Interviewer: The target is a bacterial toxin: MQKVDFNDVMVAINRGNILDIVHHPQRKKYPNQRIFIIQINQYAYLVPFIEDEEKIFLKTIYPSRKATKDYIINK

The starting binder is an antibody Fv: VH: EVQLVESGGGLVQPGRSLRLSCAASGFIISKSAMHWARQVPGKGLEWVSGISAYSSTTEYADSVKGRFAMSRDNAKNSLYLEMNSLRTEDTALYYCAKTMTFEISSIPLGMGVWGQGTTVTVSS VL: DIQMTQSPSSLSASVGDRVTITCRASQSISFRLSWYQQKPGKAPKLLINSYNLLQSGVPPWFSGSGSGTDFTLTISSLQPEDFATYYCQQLYGSIATFGQGTKVEIK

Predicted starting complex, target first:
Amino acid sequence: MQKVDFNDVMVAINRGNILDIVHHPQRKKYPNQRIFIIQINQYAYLVPFIEDEEKIFLKTIYPSRKATKDYIINK
Amino acid sequence: EVQLVESGGGLVQPGRSLRLSCAASGFIISKSAMHWARQVPGKGLEWVSGISAYSSTTEYADSVKGRFAMSRDNAKNSLYLEMNSLRTEDTALYYCAKTMTFEISSIPLGMGVWGQGTTVTVSS
Amino acid sequence: DIQMTQSPSSLSASVGDRVTITCRASQSISFRLSWYQQKPGKAPKLLINSYNLLQSGVPPWFSGSGSGTDFTLTISSLQPEDFATYYCQQLYGSIATFGQGTKVEIK
């Protein structure tokens, strides 16, 4: 099975396939996290991240049916 | 937290030398690409020199190549610019700057942290 | 050497205007373009990394676009705090080049 990893995410970012950047919906639990909404092929992925003044730290990768609908299909 | 503080500017005569320093705090200076840029008051930004992360590889703008030498002292967490054979056109505010990067990638991003600058005036 | 040419060199605009600043590289720089804002007496502030990645704390009415050699910074609705000088910059490894700057002034 094909699996999206951080290398795929970096390729997508380098190509400019960032659909949106949003705050983490659990603002109290994750007050400093934002989320890249990234398109890889025909699907949207949520990539939570934090940043400081020198680095962006990617946390994980979630495929999202909702984001695919909202950002790709129903555009 | 992450801070850069430049020092060593002043008034010097043409043909003389000056050494600028940039003290870094809140990060390990050897882990980032670092740069010097300058700006004449009321004019645009000009890149001067850069040094790569994890090495001593340096590059210079053509306008300063052969006259300026950039270095990094990891023990003092500091960046230096040795400026020799100074000219009146070297008069400027000198900034040091640190690039951003992704944690998982060595691809340098833009210059995310800047100092306040130190002024160099080259005049007879 | 890569040359970065910004256009225009200056412009006058009113609050609420859409402002577009362009930057052209003399050869392809792929995604390696950044945008900076600088206000008088202050150090430059990084607005956009990697041509379209808006930095934390930068207002959402800033955006970047383009690819290869031609890049655009857009301010979709100019605010009073956005009157400043803007610079594009390519950066590859330890080498960088700034554009000559675009001064955005109040009309």

How does it sit?

Designer: Every structure and binding change here is a model's prediction, not a measurement. H: and L: mark the heavy and light chains, each numbered sequentially; unprefixed residues are the toxin's. CDR-H3 runs along a toxin strand, with H:Thr101 and H:Glu103 hydrogen-bonding backbone to backbone around Ile56. H:Phe102 and H:Ile104 lie against the helix carrying Met10. The light chain meets Asn14, Gly16 and Phe36.

Interviewer: What happens with H:Ile104 to Leu in CDR-H3 and L:Leu53 to Arg in CDR-L2?

Designer: The calculation strongly disfavors this mutant. H:Ile104 normally rests on Phe6 and Met10, and L:Leu53 on Phe36, but the mutant cannot be placed reliably. A charge may suit that greasy surface poorly, though either mutation could be responsible.

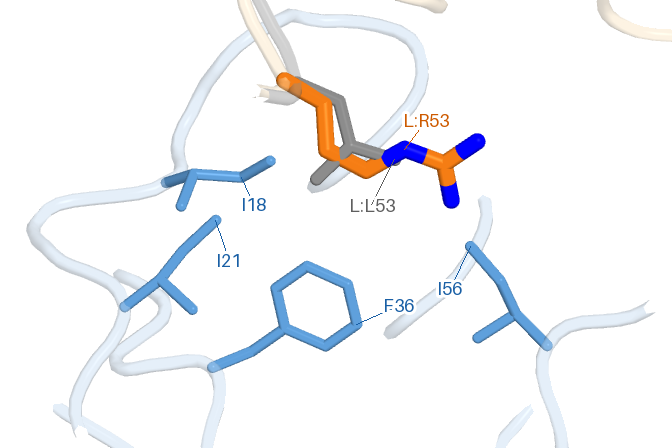
L:Leu53 to Arg, overlaid on the earlier pose near Ile18, Ile21, Phe36 and Ile56, with the old side chain gray, the new orange and the target blue. Throughout, dashed lines are the polar contacts of just the one model drawn; the text counts only contacts that most of the models share.

Interviewer: And H:Phe102 to Ala with H:Gly112 to Asn, both in CDR-H3?

Designer: They are predicted to be highly deleterious, leaving no trustworthy pose. Alanine could hardly fill the ring's place among Met10, Ile13, Ile56 and Leu58. H:Gly112 only grazes Glu53, but replacing glycine may also strain the loop.

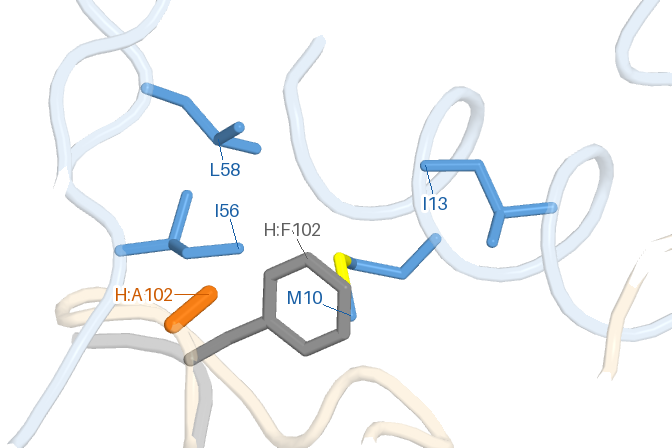
H:Phe102 to Ala, with Met10, Ile13, Ile56 and Leu58.

Interviewer: What about H:Phe27 to Glu in CDR-H1?

Designer: It is predicted to be neutral, so the starting design remains the incumbent, our best so far. The ring's contact with Glu54 gives way to a salt bridge with Lys55. Like charges also approach, the new glutamate near Glu54 and H:Lys31 near Lys55, perhaps canceling the gain.

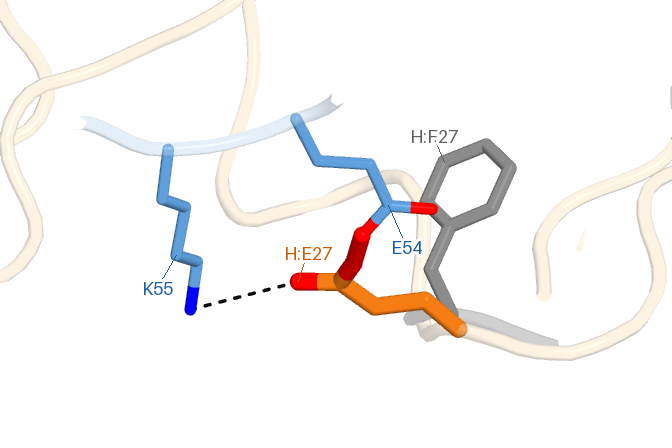
H:Phe27 to Glu beside Glu54 and Lys55, with the old binder overlaid on the new pose.

Interviewer: How does L:Gln55 to Arg fare in CDR-L2?

Designer: It is strongly favored by the calculation and becomes the incumbent. Glutamine merely brushes Arg34 and Glu51, whereas arginine forms a salt bridge with Glu51 and a hydrogen bond to Glu53's backbone. L:Ser56 gains a backbone bond to Glu51, and L:Phe31 settles against Arg15 and Gly16. A long, positive side chain plausibly suits this acidic turn.

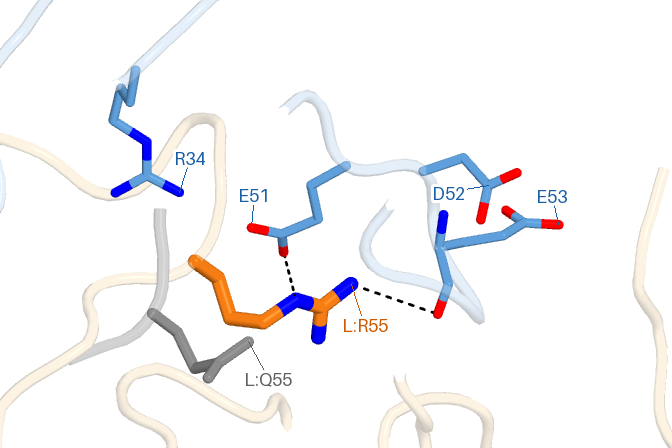
L:Gln55 to Arg, with Arg34, Glu51, Asp52 and Glu53.

Interviewer: Suppose we add H:Met100 to Arg and H:Ile104 to Val in CDR-H3, plus L:Leu53 to Ile?

Designer: The combination is predicted to be beneficial and is carried forward. Where methionine leans on Glu51 and Glu54, H:Arg100 bonds to the backbone of Asp52 and Glu53 and forms a salt bridge with Glu51, while L:Arg55 loses its own. H:Val104 keeps Phe6 and Met10. L:Ile53 retains Ile21 and Phe36, trading Phe49 for Ile18, and L:Tyr51 gains a hydrogen bond to Asn14. The credit cannot be divided among the mutations.

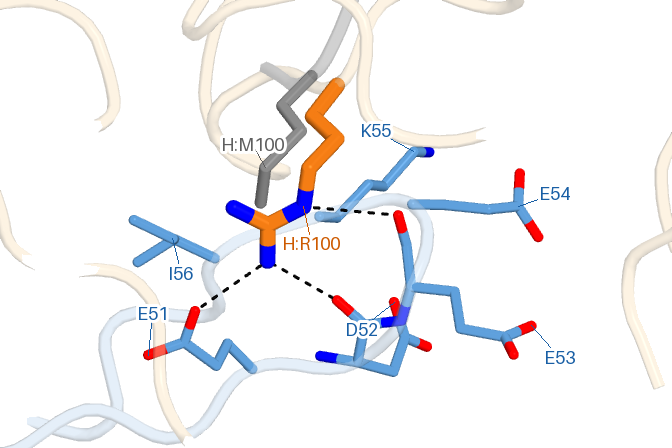
H:Met100 to Arg, with the stretch from Glu51 to Ile56.

Interviewer: Take H:Phe102 to Ile and H:Ile107 to Leu in CDR-H3, with L:Phe31 to Tyr in CDR-L1.

Designer: That is strongly disfavored, and the model finds no convincing placement. In the incumbent, H:Ile107 touches Met10, L:Phe31 covers Arg15 and Gly16, and H:Phe102's pocket now includes Phe36. Isoleucine may underfill that pocket, but its effect is not isolated.

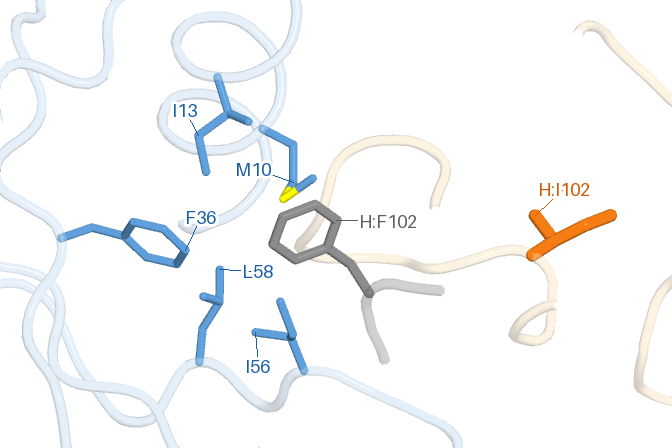
H:Phe102 to Ile, overlaid on the earlier pose among Met10, Ile13, Phe36, Ile56 and Leu58.

Interviewer: And H:Phe102 to Val with H:Ile107 to Met?

Designer: The prediction is sharply deleterious, again without a dependable pose. Both replacements are hydrophobic, so greasiness alone seems insufficient around Met10. Valine probably lacks the ring's reach, although methionine could contribute.

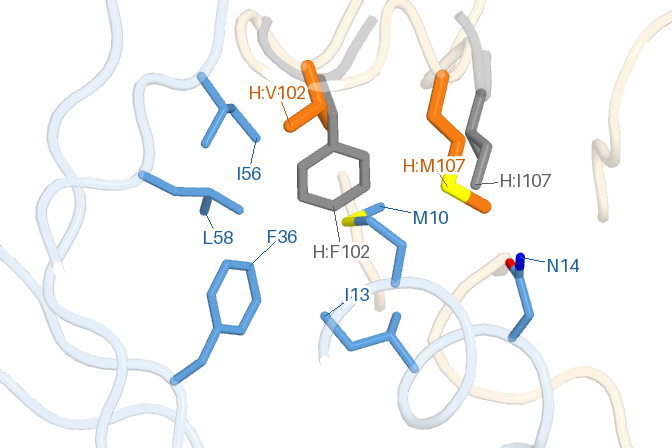
H:Phe102 to Val and H:Ile107 to Met, with Met10, Ile13, Asn14, Phe36, Ile56 and Leu58.

Interviewer: What about H:Glu103 to Tyr, with L:Tyr51 to Leu in CDR-L2?

Designer: The calculation heavily disfavors them. H:Tyr103 preserves the backbone bond to Ile56 and the contacts with Lys55 and Phe57. L:Leu51 still touches Ile13 and Asn14 but cannot make tyrosine's hydrogen bond to Asn14. That loss may matter, as may removing a negative charge near Lys55.

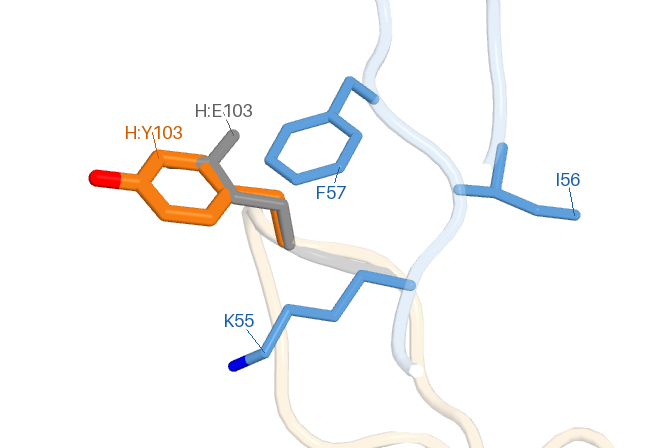
H:Glu103 to Tyr, with Lys55, Ile56 and Phe57.

Interviewer: Consider H:Lys98 to Arg and H:Arg100 to Tyr in CDR-H3, with L:Ser56 to Arg in CDR-L2.

Designer: This mutant is predicted to be very deleterious. H:Arg98 bonds to Glu53's backbone but loses lysine's salt bridge with Glu54. H:Tyr100 lies along the strand and hydrogen-bonds to Glu51, giving up arginine's salt bridge and backbone bonds. L:Arg56 adds a bond to Glu51's backbone. The new contacts apparently cannot replace the charge pairs.

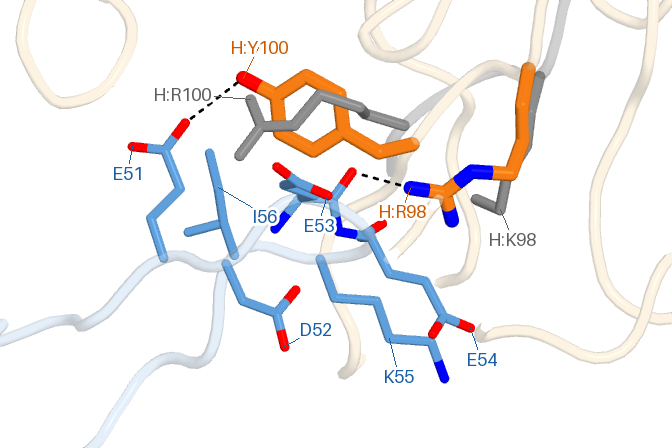
H:Arg100 to Tyr and H:Lys98 to Arg, with Glu51 through Ile56.

Interviewer: What of L:Ser30 to Gln in CDR-L1, with L:Ile53 to Tyr and L:Leu54 to Trp in CDR-L2?

Designer: They are strongly disfavored. L:Gln30 loses serine's faint contact with Asn14, L:Tyr53 extends to Ile56, and L:Trp54 keeps the backbone bond to Arg34. H:Arg100 loses its bond to Glu53's backbone, so the bulky rings may shift the fit.

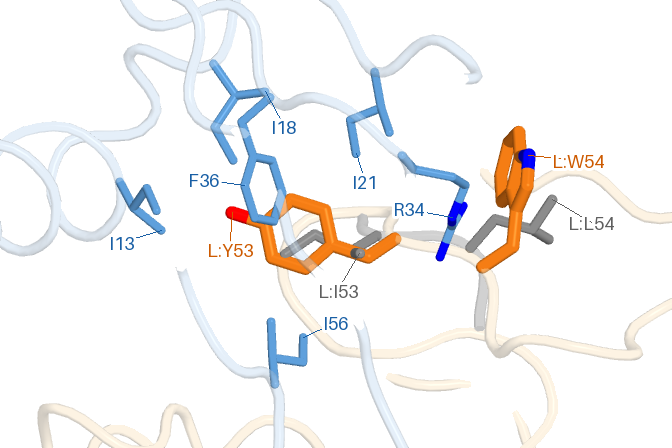
L:Ile53 to Tyr and L:Leu54 to Trp, with Ile13, Ile18, Ile21, Arg34, Phe36 and Ile56.

Interviewer: And H:Glu103 to Asp alone?

Designer: The calculation is indifferent, so glutamate stays. The shorter acid keeps Ile56 and Phe57, leaves Lys55 and bonds to Leu58's backbone. Nearby, H:Val104 reaches Leu58 and H:Ser105 reaches Met10, while H:Val2 in the framework loses Glu53. These exchanges seem to balance.

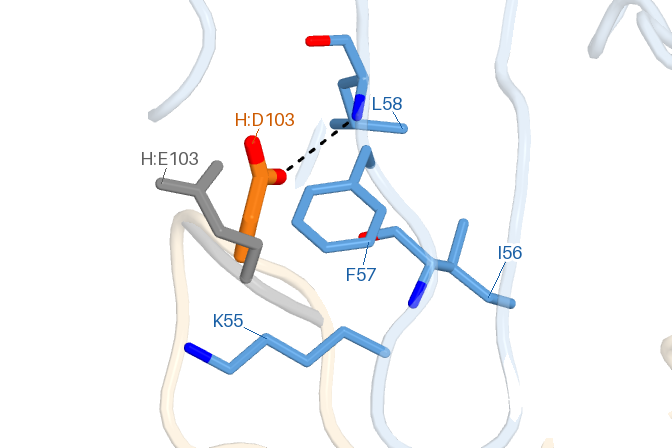
H:Glu103 to Asp, with Lys55, Ile56, Phe57 and Leu58.

Interviewer: How about H:Ile107 to Thr with L:Leu54 to Ala?

Designer: The pair is predicted to be beneficial, making a new incumbent. H:Thr107 still touches Met10, and L:Ala54 retains the backbone bond to Arg34. Both side chains shrink, but the unchanged contacts do not explain the gain.

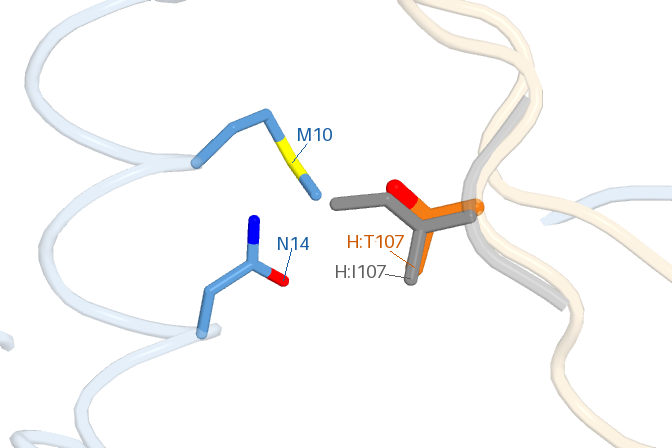
H:Ile107 to Thr, with Met10 and Asn14.

Interviewer: Then H:Thr101 to Lys and H:Glu103 to Val, with L:Ile53 to Met?

Designer: The calculation strongly disfavors this set. The heavy-chain backbone pairing survives, H:Val103 still meets Lys55 and Phe57, and L:Met53 keeps Ile18, Ile21 and Phe36. L:Ser56 loses its bond to Glu51. Adding positive charge and removing negative charge near Lys55 could hurt, but the contacts leave the cause unclear.

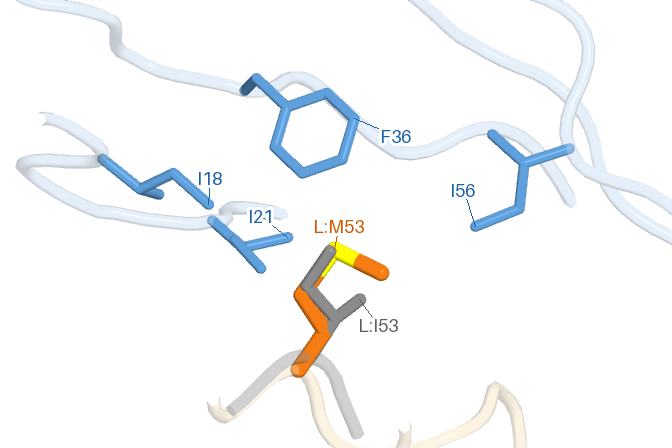
L:Ile53 to Met, with Ile18, Ile21, Phe36 and Ile56.

Interviewer: What happens with H:Phe102 to Leu, L:Ala54 to Trp and L:Arg55 to Asp?

Designer: Together they are predicted to be severely deleterious. H:Leu102 holds Met10, Ile13 and Ile56 but misses Phe36 and Leu58. L:Trp54 adds contact with Asp20 and Ile21. L:Asp55 replaces a lightly engaged arginine with a negative charge beside Glu51, and L:Ser56 lets go of Glu51 while H:Arg100 loses its bond to Glu53. Repulsion and an underfilled pocket are both plausible causes.

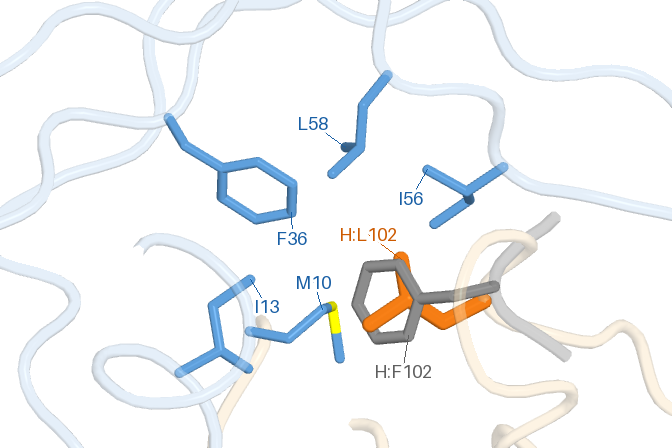
H:Phe102 to Leu, with Met10, Ile13, Phe36, Ile56 and Leu58.

Interviewer: And L:Phe31 to Ile with L:Ile53 to Asn?

Designer: That mutant is heavily disfavored. L:Ile31 keeps Gly16 but loses Arg15, and L:Tyr51 has less contact with Asn14. L:Asn53 loses Ile18 and sets a polar amide against Ile21 and Phe36, probably a poor match.

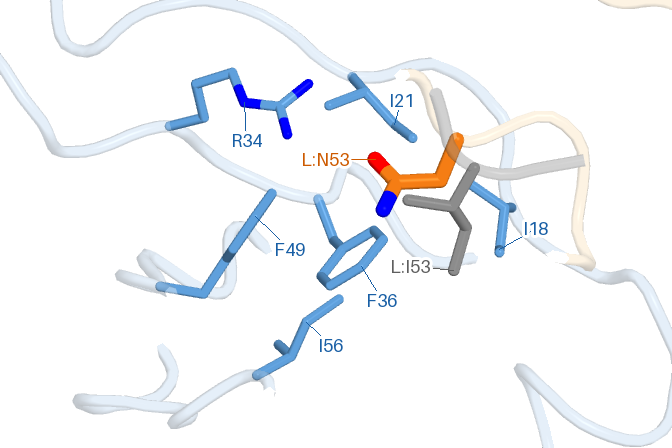
L:Ile53 to Asn, with Ile18, Ile21, Arg34, Phe36, Phe49 and Ile56.

Interviewer: What about H:Thr101 to Ile?

Designer: It is predicted to be neutral and is not kept. Isoleucine adds contact with Lys55, H:Phe27 touches Glu54, and the backbone bonds to Glu54 and Ile56 persist. This position seems to work mainly through its backbone.

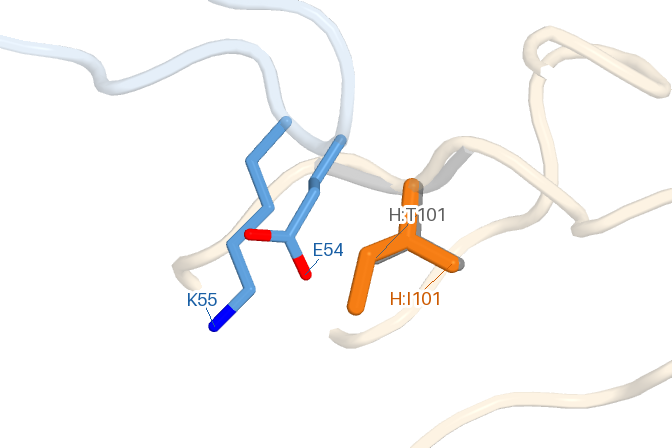
H:Thr101 to Ile, with Glu54 and Lys55.

Interviewer: Which design comes out best?

Designer: The one with H:Arg100, H:Val104, H:Thr107, L:Ile53, L:Ala54 and L:Arg55. The calculation strongly favors it over the start and models its interface confidently.

Its sequence is: VH: EVQLVESGGGLVQPGRSLRLSCAASGFIISKSAMHWARQVPGKGLEWVSGISAYSSTTEYADSVKGRFAMSRDNAKNSLYLEMNSLRTEDTALYYCAKTRTFEVSSTPLGMGVWGQGTTVTVSS VL: DIQMTQSPSSLSASVGDRVTITCRASQSISFRLSWYQQKPGKAPKLLINSYNIARSGVPPWFSGSGSGTDFTLTISSLQPEDFATYYCQQLYGSIATFGQGTKVEIK

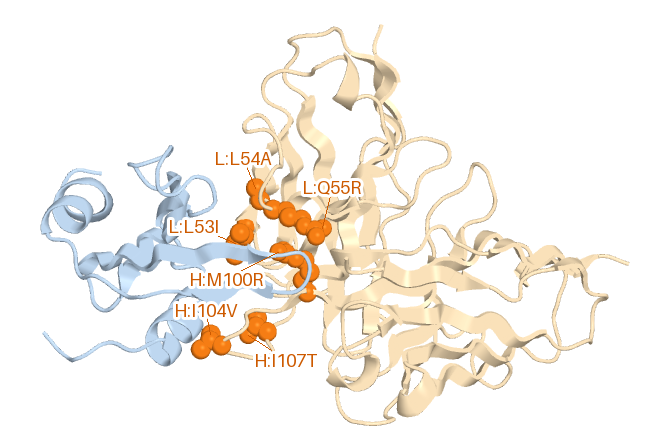
The final complex, with the target pale blue, the binder pale orange and the changed side chains as orange spheres.

Interviewer: So what does this target want?

Designer: The predictions favor a CDR-H3 that pairs its backbone with the Glu54 to Ile56 stretch and sets H:Phe102 into the hydrophobic pocket. H:Thr101 tolerates isoleucine, and H:Glu103 tolerates aspartate. Around the acidic turn, they favor positive side chains: H:Lys98, H:Arg100 and L:Arg55. The best design also has compact hydrophobes at H:Val104 and L:Ile53, small residues at H:Thr107 and L:Ala54, and aromatics at L:Phe31 and L:Tyr51, the latter bonding to Asn14.

They argue against shrinking H:Phe102, placing an acid beside Glu51, putting polar or bulky groups at L:53 or tryptophan at L:54, and dropping the acid at H:103. Those warnings come from combined mutations, so each is an inference.